Minibinder design against a Bacillaceae gamma-glutamylcyclotransferase family protein

The binder covered a surface made mostly of loops, with exposed leucines and tyrosines among charged side chains, on a gamma-glutamylcyclotransferase family protein from Bacillaceae. All structures and binding effects here were computed, and none has been checked by experiment.

Target sequence: MHKVFVYGTLRKGGANEHYLKGATCISNRCWTYGELHDTGLGYPAIKEHPSTKVFGEIYVVDDDQLKLVDELEDYEEGGENNLYDRIKRTVYTNEGETEVFVYLGKNPLFEKSNLIESGDWMTYLQGE

Starting binder sequence: DEDEDEDEDEEEREALKILAYKMIKRMKKHVKNSDFSVKLEELDFLLKKADDAEDVEDVLEELQQLVQDFKKENGNEEAFKKIFPAF

The two are predicted to dock like this:
């Protein structure tokens, strides 16, 4: 079982939420450090940044669900051409800190991106 | 600086090409028989011809516009939901 931080289309109410159907949500309001960017390609990415916050949710998934999420983002462990890196990072909840998988965007995703100052993809989509 | 710029430009160009290629490929699976399909074929061709990072950035910029146009016309359709990666 793995903990995954989701901050974009996999979130509750997002276009791809169905990929997490059946997974336990252990936090529906949490955050990690980083900059949230709109890639301009219909989805967000987190850029490394030490002081800004990206808001999201934590789900507990099995190996099969993690593989589905990786395939959705075209991430392959050990891959040379991944657009995201999957790393373990501290995520902050109302009940404390926890280490979870977070998908961070790699540099090409930010070439023509726009900063989402709120750090919240779902709020950003509603206020477009 | 120019020799270092050349090496970094090539690496950046390849990374941007991969981004554009993956998105074009994903959109082509789900966008069929439309003005969007025609534009996607044009962008695919331009990407294959691209020789520097500026050419690739131009393709990426046009692809971003195409995505926005697609969202405006098809935002609630099943195809829209399947095109965009998650996290």
């Amino acid at each position: 079982m793995h903990k995954v931080f989701v901050y974009g289309t996999l979130r509750k109410g997002g276009a791809n939420e169905h990929y997490l159907k059946g997974a336990t949500c252990i936090s529906n309001r949490c955050w990690t450090y980083g900059e949230l960017h709109d890639t301009g390609l219909g989805y967000p990415a987190i850029k490394e940044h030490p002081s800004t916050k990206v808001f999201g949710e934590i789900y507990v998934v099995d190996d099969d669900q993690l593989k589905l999420v990786d395939e959705l983002e075209d991430y392959e462990e050990g891959g040379e051409n991944n657009l995201y890196d999957r790393i373990k990072r501290t995520v902050y909840t109302n009940e404390g800190e926890t280490e979870v998988f977070v998908y961070l965007g790699k540099n090409p995703l930010f070439e023509k991106s726009n900063l989402i100052e709120s750090g919240d993809w779902m709020t950003y989509l509603q206020g477009e | 600086d120019e020799d270092e710029d050349e090496d970094e430009d090539e690496e950046e160009r390849e990374a941007l090409k991969i981004l554009a290629y993956k998105m074009i490929k994903r959109m082509k699976k789900h966008v069929k028989n439309s003005d969007f399909s025609v534009k996607l074929e044009e962008l695919d061709f331009l990407l294959k011809k691209a020789d520097d990072a500026e050419d690739v950035e131009d393709v990426l910029e046009e692809l971003q516009q195409l995505v926005q146009d697609f969202k405006k016309e098809n935002g609630n359709e099943e195809a829209f939901k399947k095109i965009f990666p998650a996290f």

The 87-residue binder began with its first and third helices around target L41 and its C-terminal tail against the target's Y7–L10 loop. Each candidate was made from, and compared with, the best design so far, called the parent. All mutations were in the binder.

F87S gave a better predicted binder and became the parent. The terminal phenylalanine had rested against target Y7, V69, E73, Y84 and Y103. Serine lost the V69 and Y103 contacts but kept a backbone hydrogen bond to target G8 and added hydrogen bonds with target P44 and E73. A small polar residue seemed to suit this site.

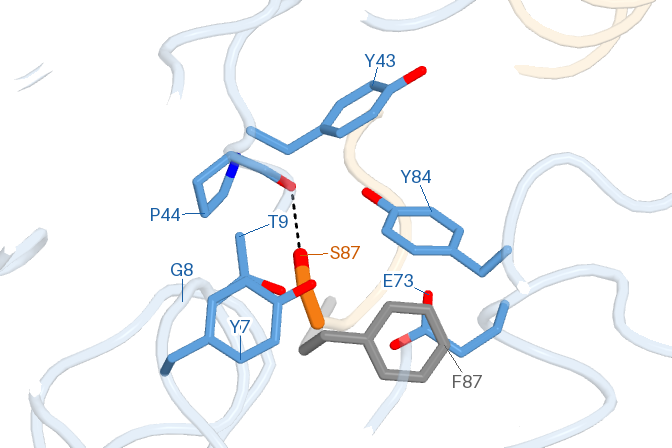
F87S near target Y7, G8, P44 and E73, with the old side chain gray, the new one orange and target residues blue. Here and below, any dashes link polar atoms that lie close in one sampled model; the text goes by what most predictions agree on, which may be fewer bonds.

K22A with K71E made a much poorer predicted binder, with no reliable placement on the target. The lysines had formed salt bridges with target D74 and E128, respectively. Alanine removed one positive charge and glutamate reversed the other, so either could have been responsible.

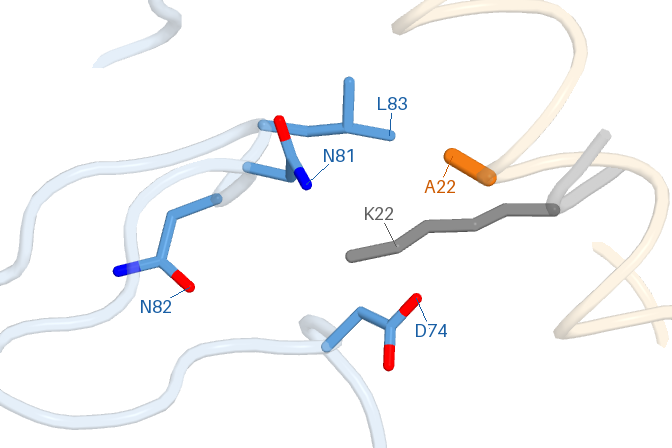
K22A beside target D74, N81 and L83.

The candidate carrying Q64E and F84I was also a far poorer predicted binder and had no dependable pose. Binder Q64 had hydrogen-bonded to the backbones of target T39 and K112, while F84 lay against target L41 and G42. Glutamate lacks the amide's hydrogen-bond donor and isoleucine the flat ring, but their effects were not separated.

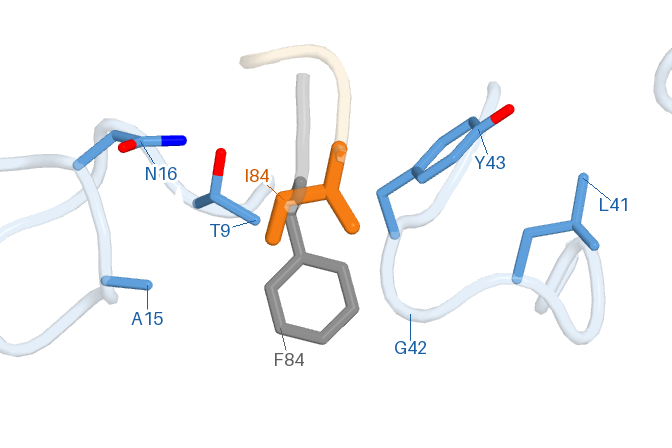
F84I near target N16, L41 and G42.

M23L alone yielded a much poorer predicted binder, whose position was uncertain. The methionine had touched target L41. Leucine is similarly hydrophobic, so its particular shape may have fitted badly, though no contacts were available to confirm this.

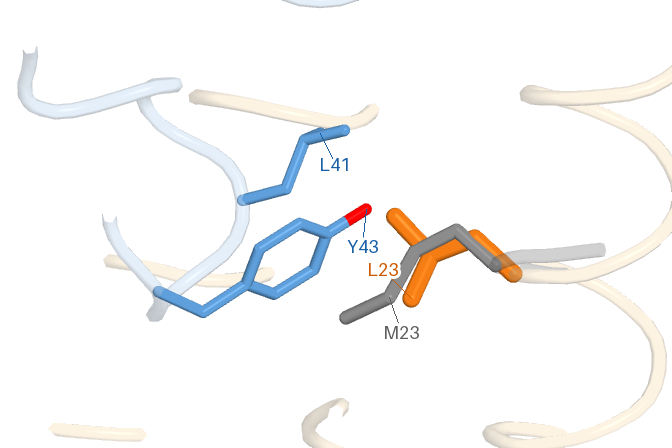
M23L beside target L41 and Y43.

Combining E61D and Q64D produced a far poorer predicted binder that could not be placed with confidence. Binder E61 had formed a salt bridge with target K112. Both replacements were shorter, and aspartate could not donate Q64's hydrogen bonds to the target backbone.

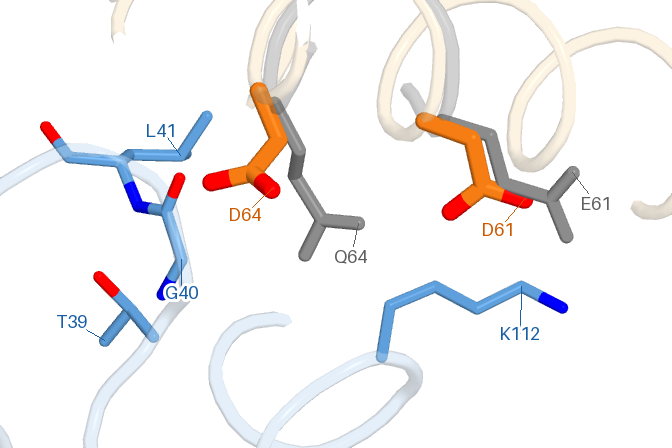
Q64D and E61D laid onto the parent's pose, near target T39, G40, L41 and K112.

With E57D and L63P, the candidate was a much poorer predicted binder, again without a trustworthy pose. Binder E57 had paired with target K112, and L63 had contacted target L41. Proline may have disrupted the third helix, although the shorter acid could also have contributed.

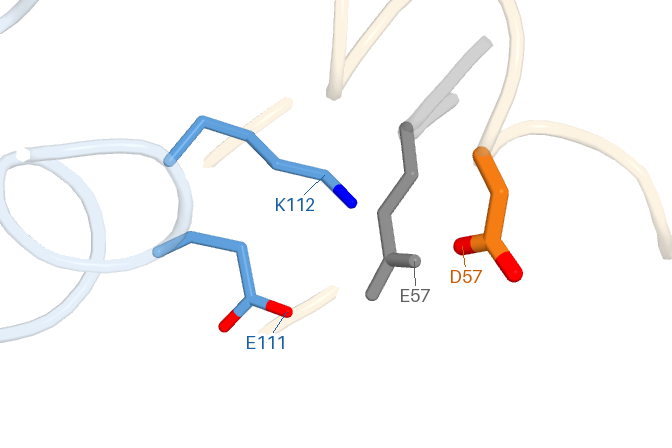
E57D laid onto the parent's pose, near target E111 and K112.

F84D was a poorer predicted binder. Aspartate touched target Y43 but gave up phenylalanine's packing on target L41 and G42 and its backbone hydrogen bond to target N16. Binder L60 also lost touch with target L41. A small charged group was probably a weak substitute for the ring on this nonpolar patch.

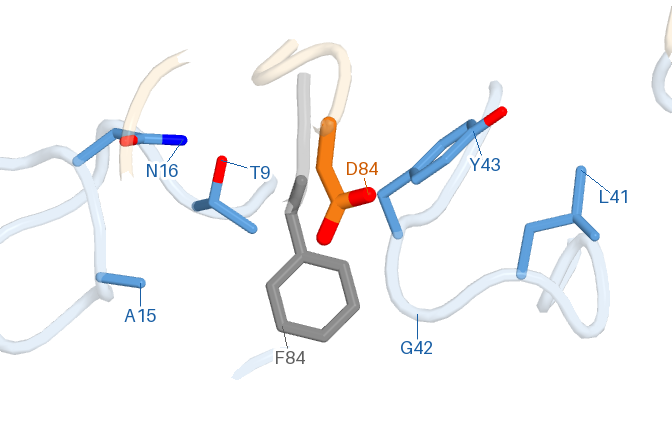
F84D near target N16, L41, G42 and Y43.

P85R together with A86G gave a far better predicted binder, and both were carried forward. Arginine kept proline's contacts with target T9 and Y43, reached target E73 and Y84, and hydrogen-bonded to the backbone of target L72. Glycine traded alanine's packing for backbone hydrogen bonds with target T9, L10 and E73. A more flexible tail and a positive charge near acidic residues may both have helped.

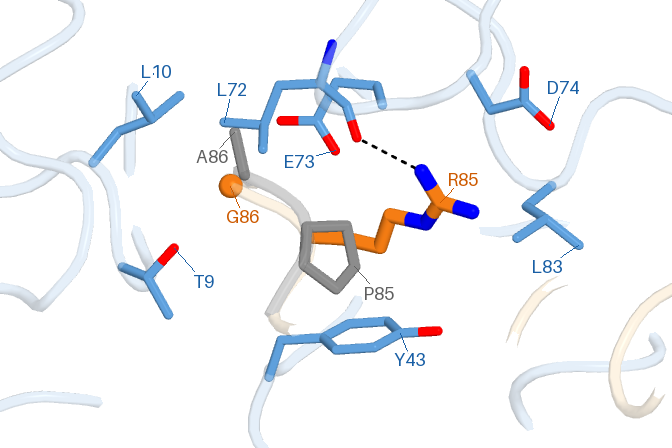
P85R and A86G among target T9, L10, Y43, L72 and E73.

A15E plus R85Q resulted in a poorer predicted binder. Binder position 15 still touched target P108. Glutamine hydrogen-bonded to target Y43 and the E73 backbone but lost arginine's contacts with target L72 and Y84. Both mutations made the binder more negative, which perhaps suited the acidic surroundings less well.

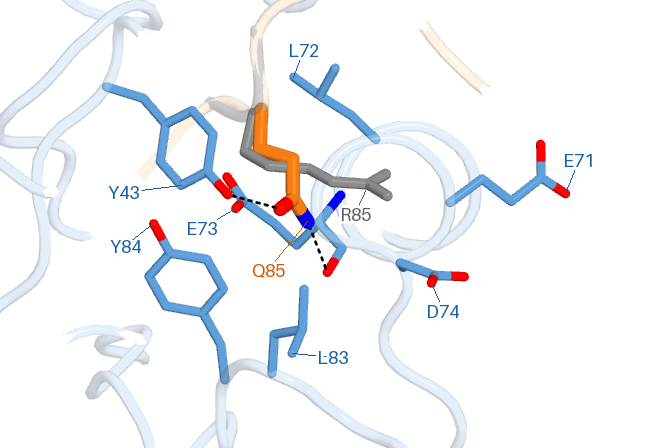
R85Q near target Y43, L72, E73 and Y84.

Pairing K22H with E61D led to a much poorer predicted binder. Histidine retained lysine's contacts with target N81 and L83 but not its salt bridge to target D74, and the shorter D61 no longer reached target K112. Losing charge pairs on both helices was a plausible cause.

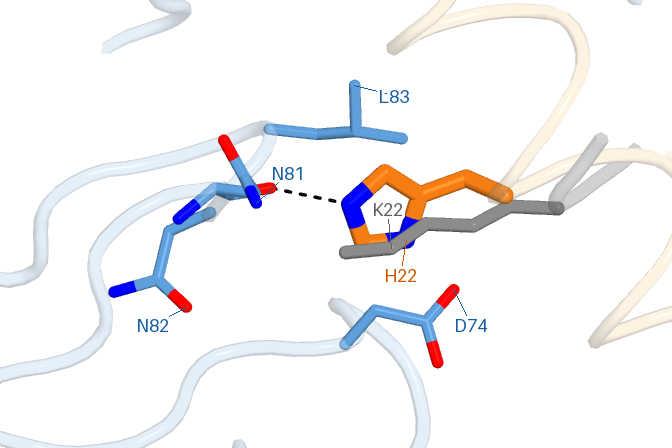
K22H beside target D74, N81 and L83.

K81Q left the candidate about as good a predicted binder as the parent, which was retained. Glutamine touched target A15 just as lysine had, suggesting that the charge mattered little here.

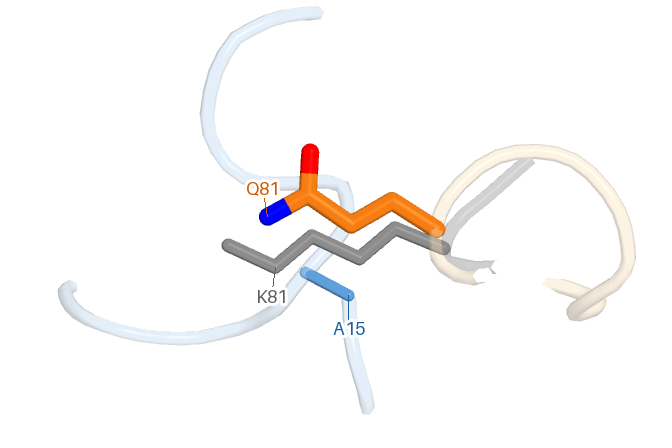
K81Q beside target A15.

R26V with L60V was likewise an essentially unchanged predicted binder and was not kept. Binder R26 had only grazed target L72, and valine there made no lasting contact. V60 stayed against target K112 while losing target L41, a contact that appeared dispensable in this parent.

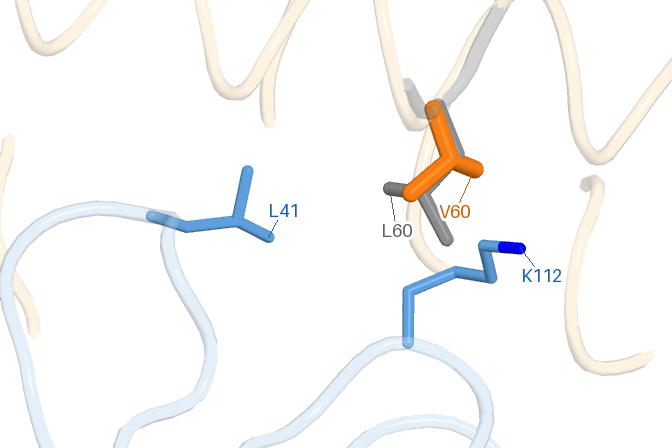
L60V near target L41 and K112.

D52T produced neither a better nor a poorer predicted binder, so the parent stayed. Neither residue at this loop position made sustained contact with the target. A salt bridge appeared between binder R85 and target D74, without evident benefit.

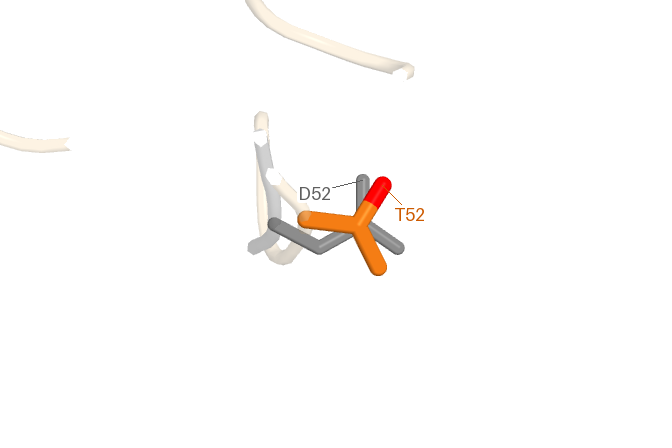
D52T, with no target residue close enough to be drawn.

K71Y and G86D together made a far poorer predicted binder, which adopted a different pose. Binder K71 had brushed target L125, and tyrosine made only glancing contacts there and nearby. D86 lost glycine's hydrogen bonds to target T9, L10 and E73. Crowding or repulsion from target E73 may have displaced the tail, but G86D was not tested alone.

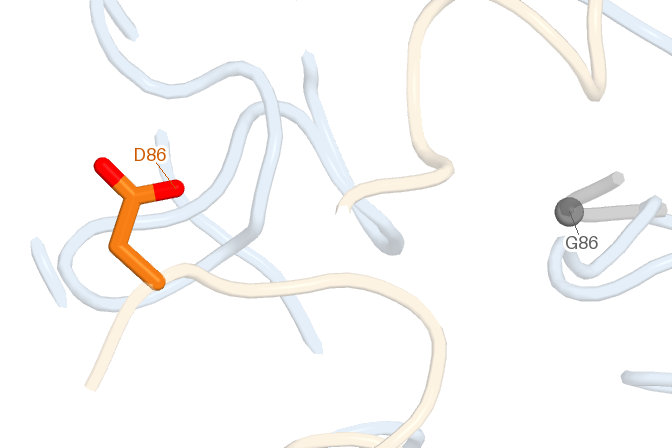
G86D with the parent laid onto the new pose, and no target residue close enough to be drawn.

The A15M and S87I candidate was a much poorer predicted binder. Methionine kept alanine's contact with target P108. Isoleucine lay against target Y7, E73 and Y103 but lost serine's hydrogen bonds with target Y7, P44, E73 and Y84, and the adjoining tail residues lost hydrogen bonds too. As with the original phenylalanine, hydrophobic bulk seemed less suitable here, though A15M could have shared the cost.

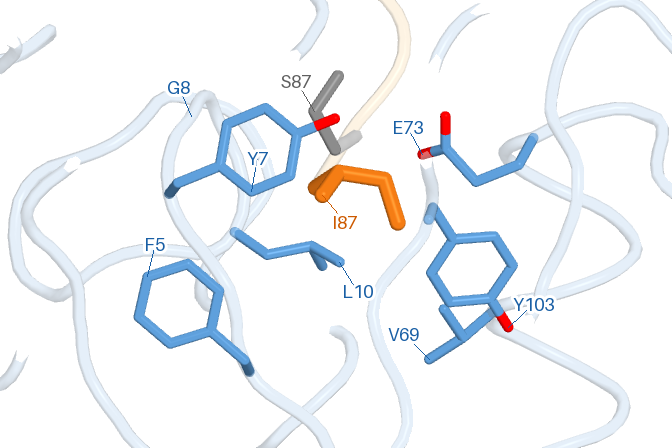
S87I near target Y7, G8, E73 and Y103.

K22N alongside L60W gave a poorer predicted binder. Asparagine still touched target L83 but lost the salt bridge to target D74 and the hydrogen bond to target N81. Tryptophan contacted target L41 and K112, as leucine had. The contacts pointed more toward the missing lysine, without isolating it.

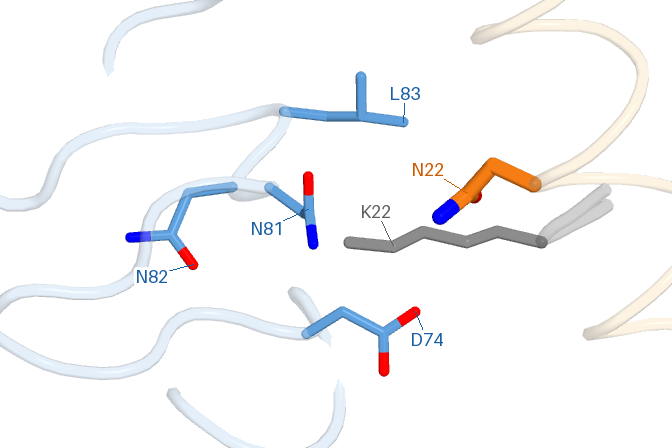
K22N beside target D74, N81 and L83.

When L19F accompanied K22N, the result was a far poorer predicted binder with no credible pose. Binder L19 had nestled among target L41, L83, P108 and L109. A larger ring may have overfilled that space, compounding the loss of lysine's charge.

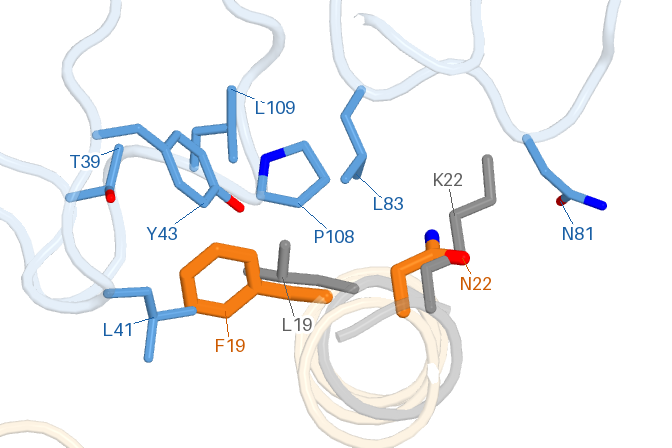
L19F and K22N near target L41, N81, L83, P108 and L109.

A15P with Q64N was a much poorer predicted binder, and its placement was unresolved. Binder A15 had touched target P108 from the first helix, which proline could distort. Asparagine preserved Q64's amide but may have been too short to reach the backbones of target T39 and K112.

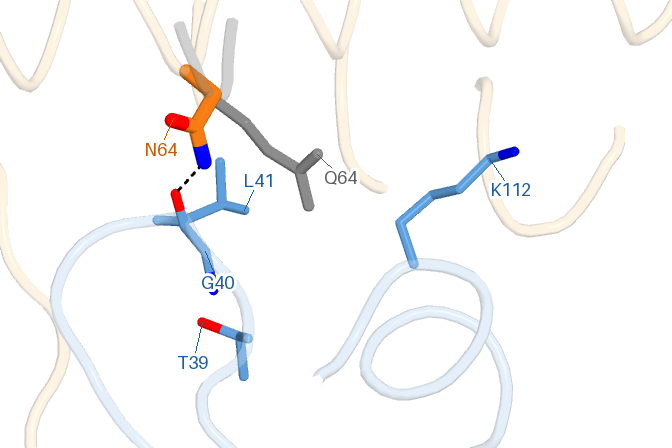
Q64N near target T39, G40, L41 and K112.

M23D combined with E77P gave a better predicted binder and became the parent. Aspartate exchanged methionine's packing on target L41 for a hydrogen bond to target Y43. Proline touched target A15, where glutamate had made no lasting contact. Binder R26 also gained a hydrogen bond to target Y19, and L63 regained target L41. The new hydrogen bonds or a stiffer loop could explain the gain, and neither mutation was tried alone.

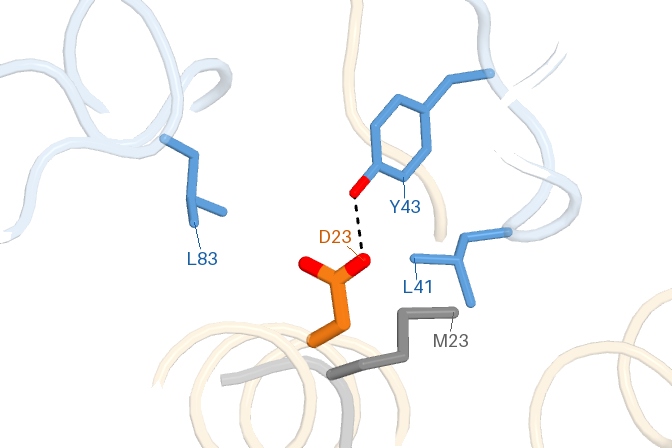
M23D beside target L41, Y43 and L83.

The best design carried M23D, E77P, P85R, A86G and F87S. It was a far better predicted binder than the starting design, with a confidently modeled interface.

Final binder sequence: DEDEDEDEDEEEREALKILAYKDIKRMKKHVKNSDFSVKLEELDFLLKKADDAEDVEDVLEELQQLVQDFKKENGNPEAFKKIFRGS

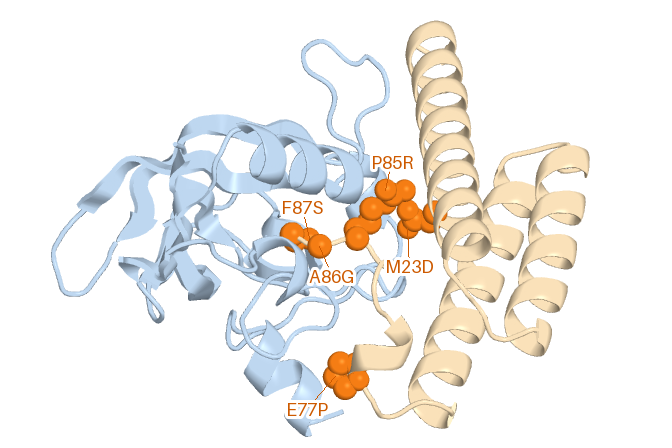
The final complex, with the target pale blue, the binder pale orange and side chains differing from the start shown as orange spheres.

Overall, the predictions favored a binder tail of R85, G86 and S87: a long positive side chain near target E73, followed by small residues that hydrogen-bonded along the target's Y7–T9 loop. Around target L41 they favored hydrophobic packing from binder L19, L63 and F84, with D23 bonding to neighboring target Y43. Long polar side chains completed the interface, with binder K22 meeting target D74, E57 and E61 meeting target K112, and Q64 reaching the target backbone. Binder positions 26, 52, 60 and 81 tolerated some change.

The predictions argued against leucine at binder position 23, aspartate at 84 and bulky hydrophobic residues at 87. On the weaker evidence of paired mutations, they also disfavored replacing binder L19, K22 or G86, shortening E61, shortening or charging Q64, and putting proline inside either contacting helix.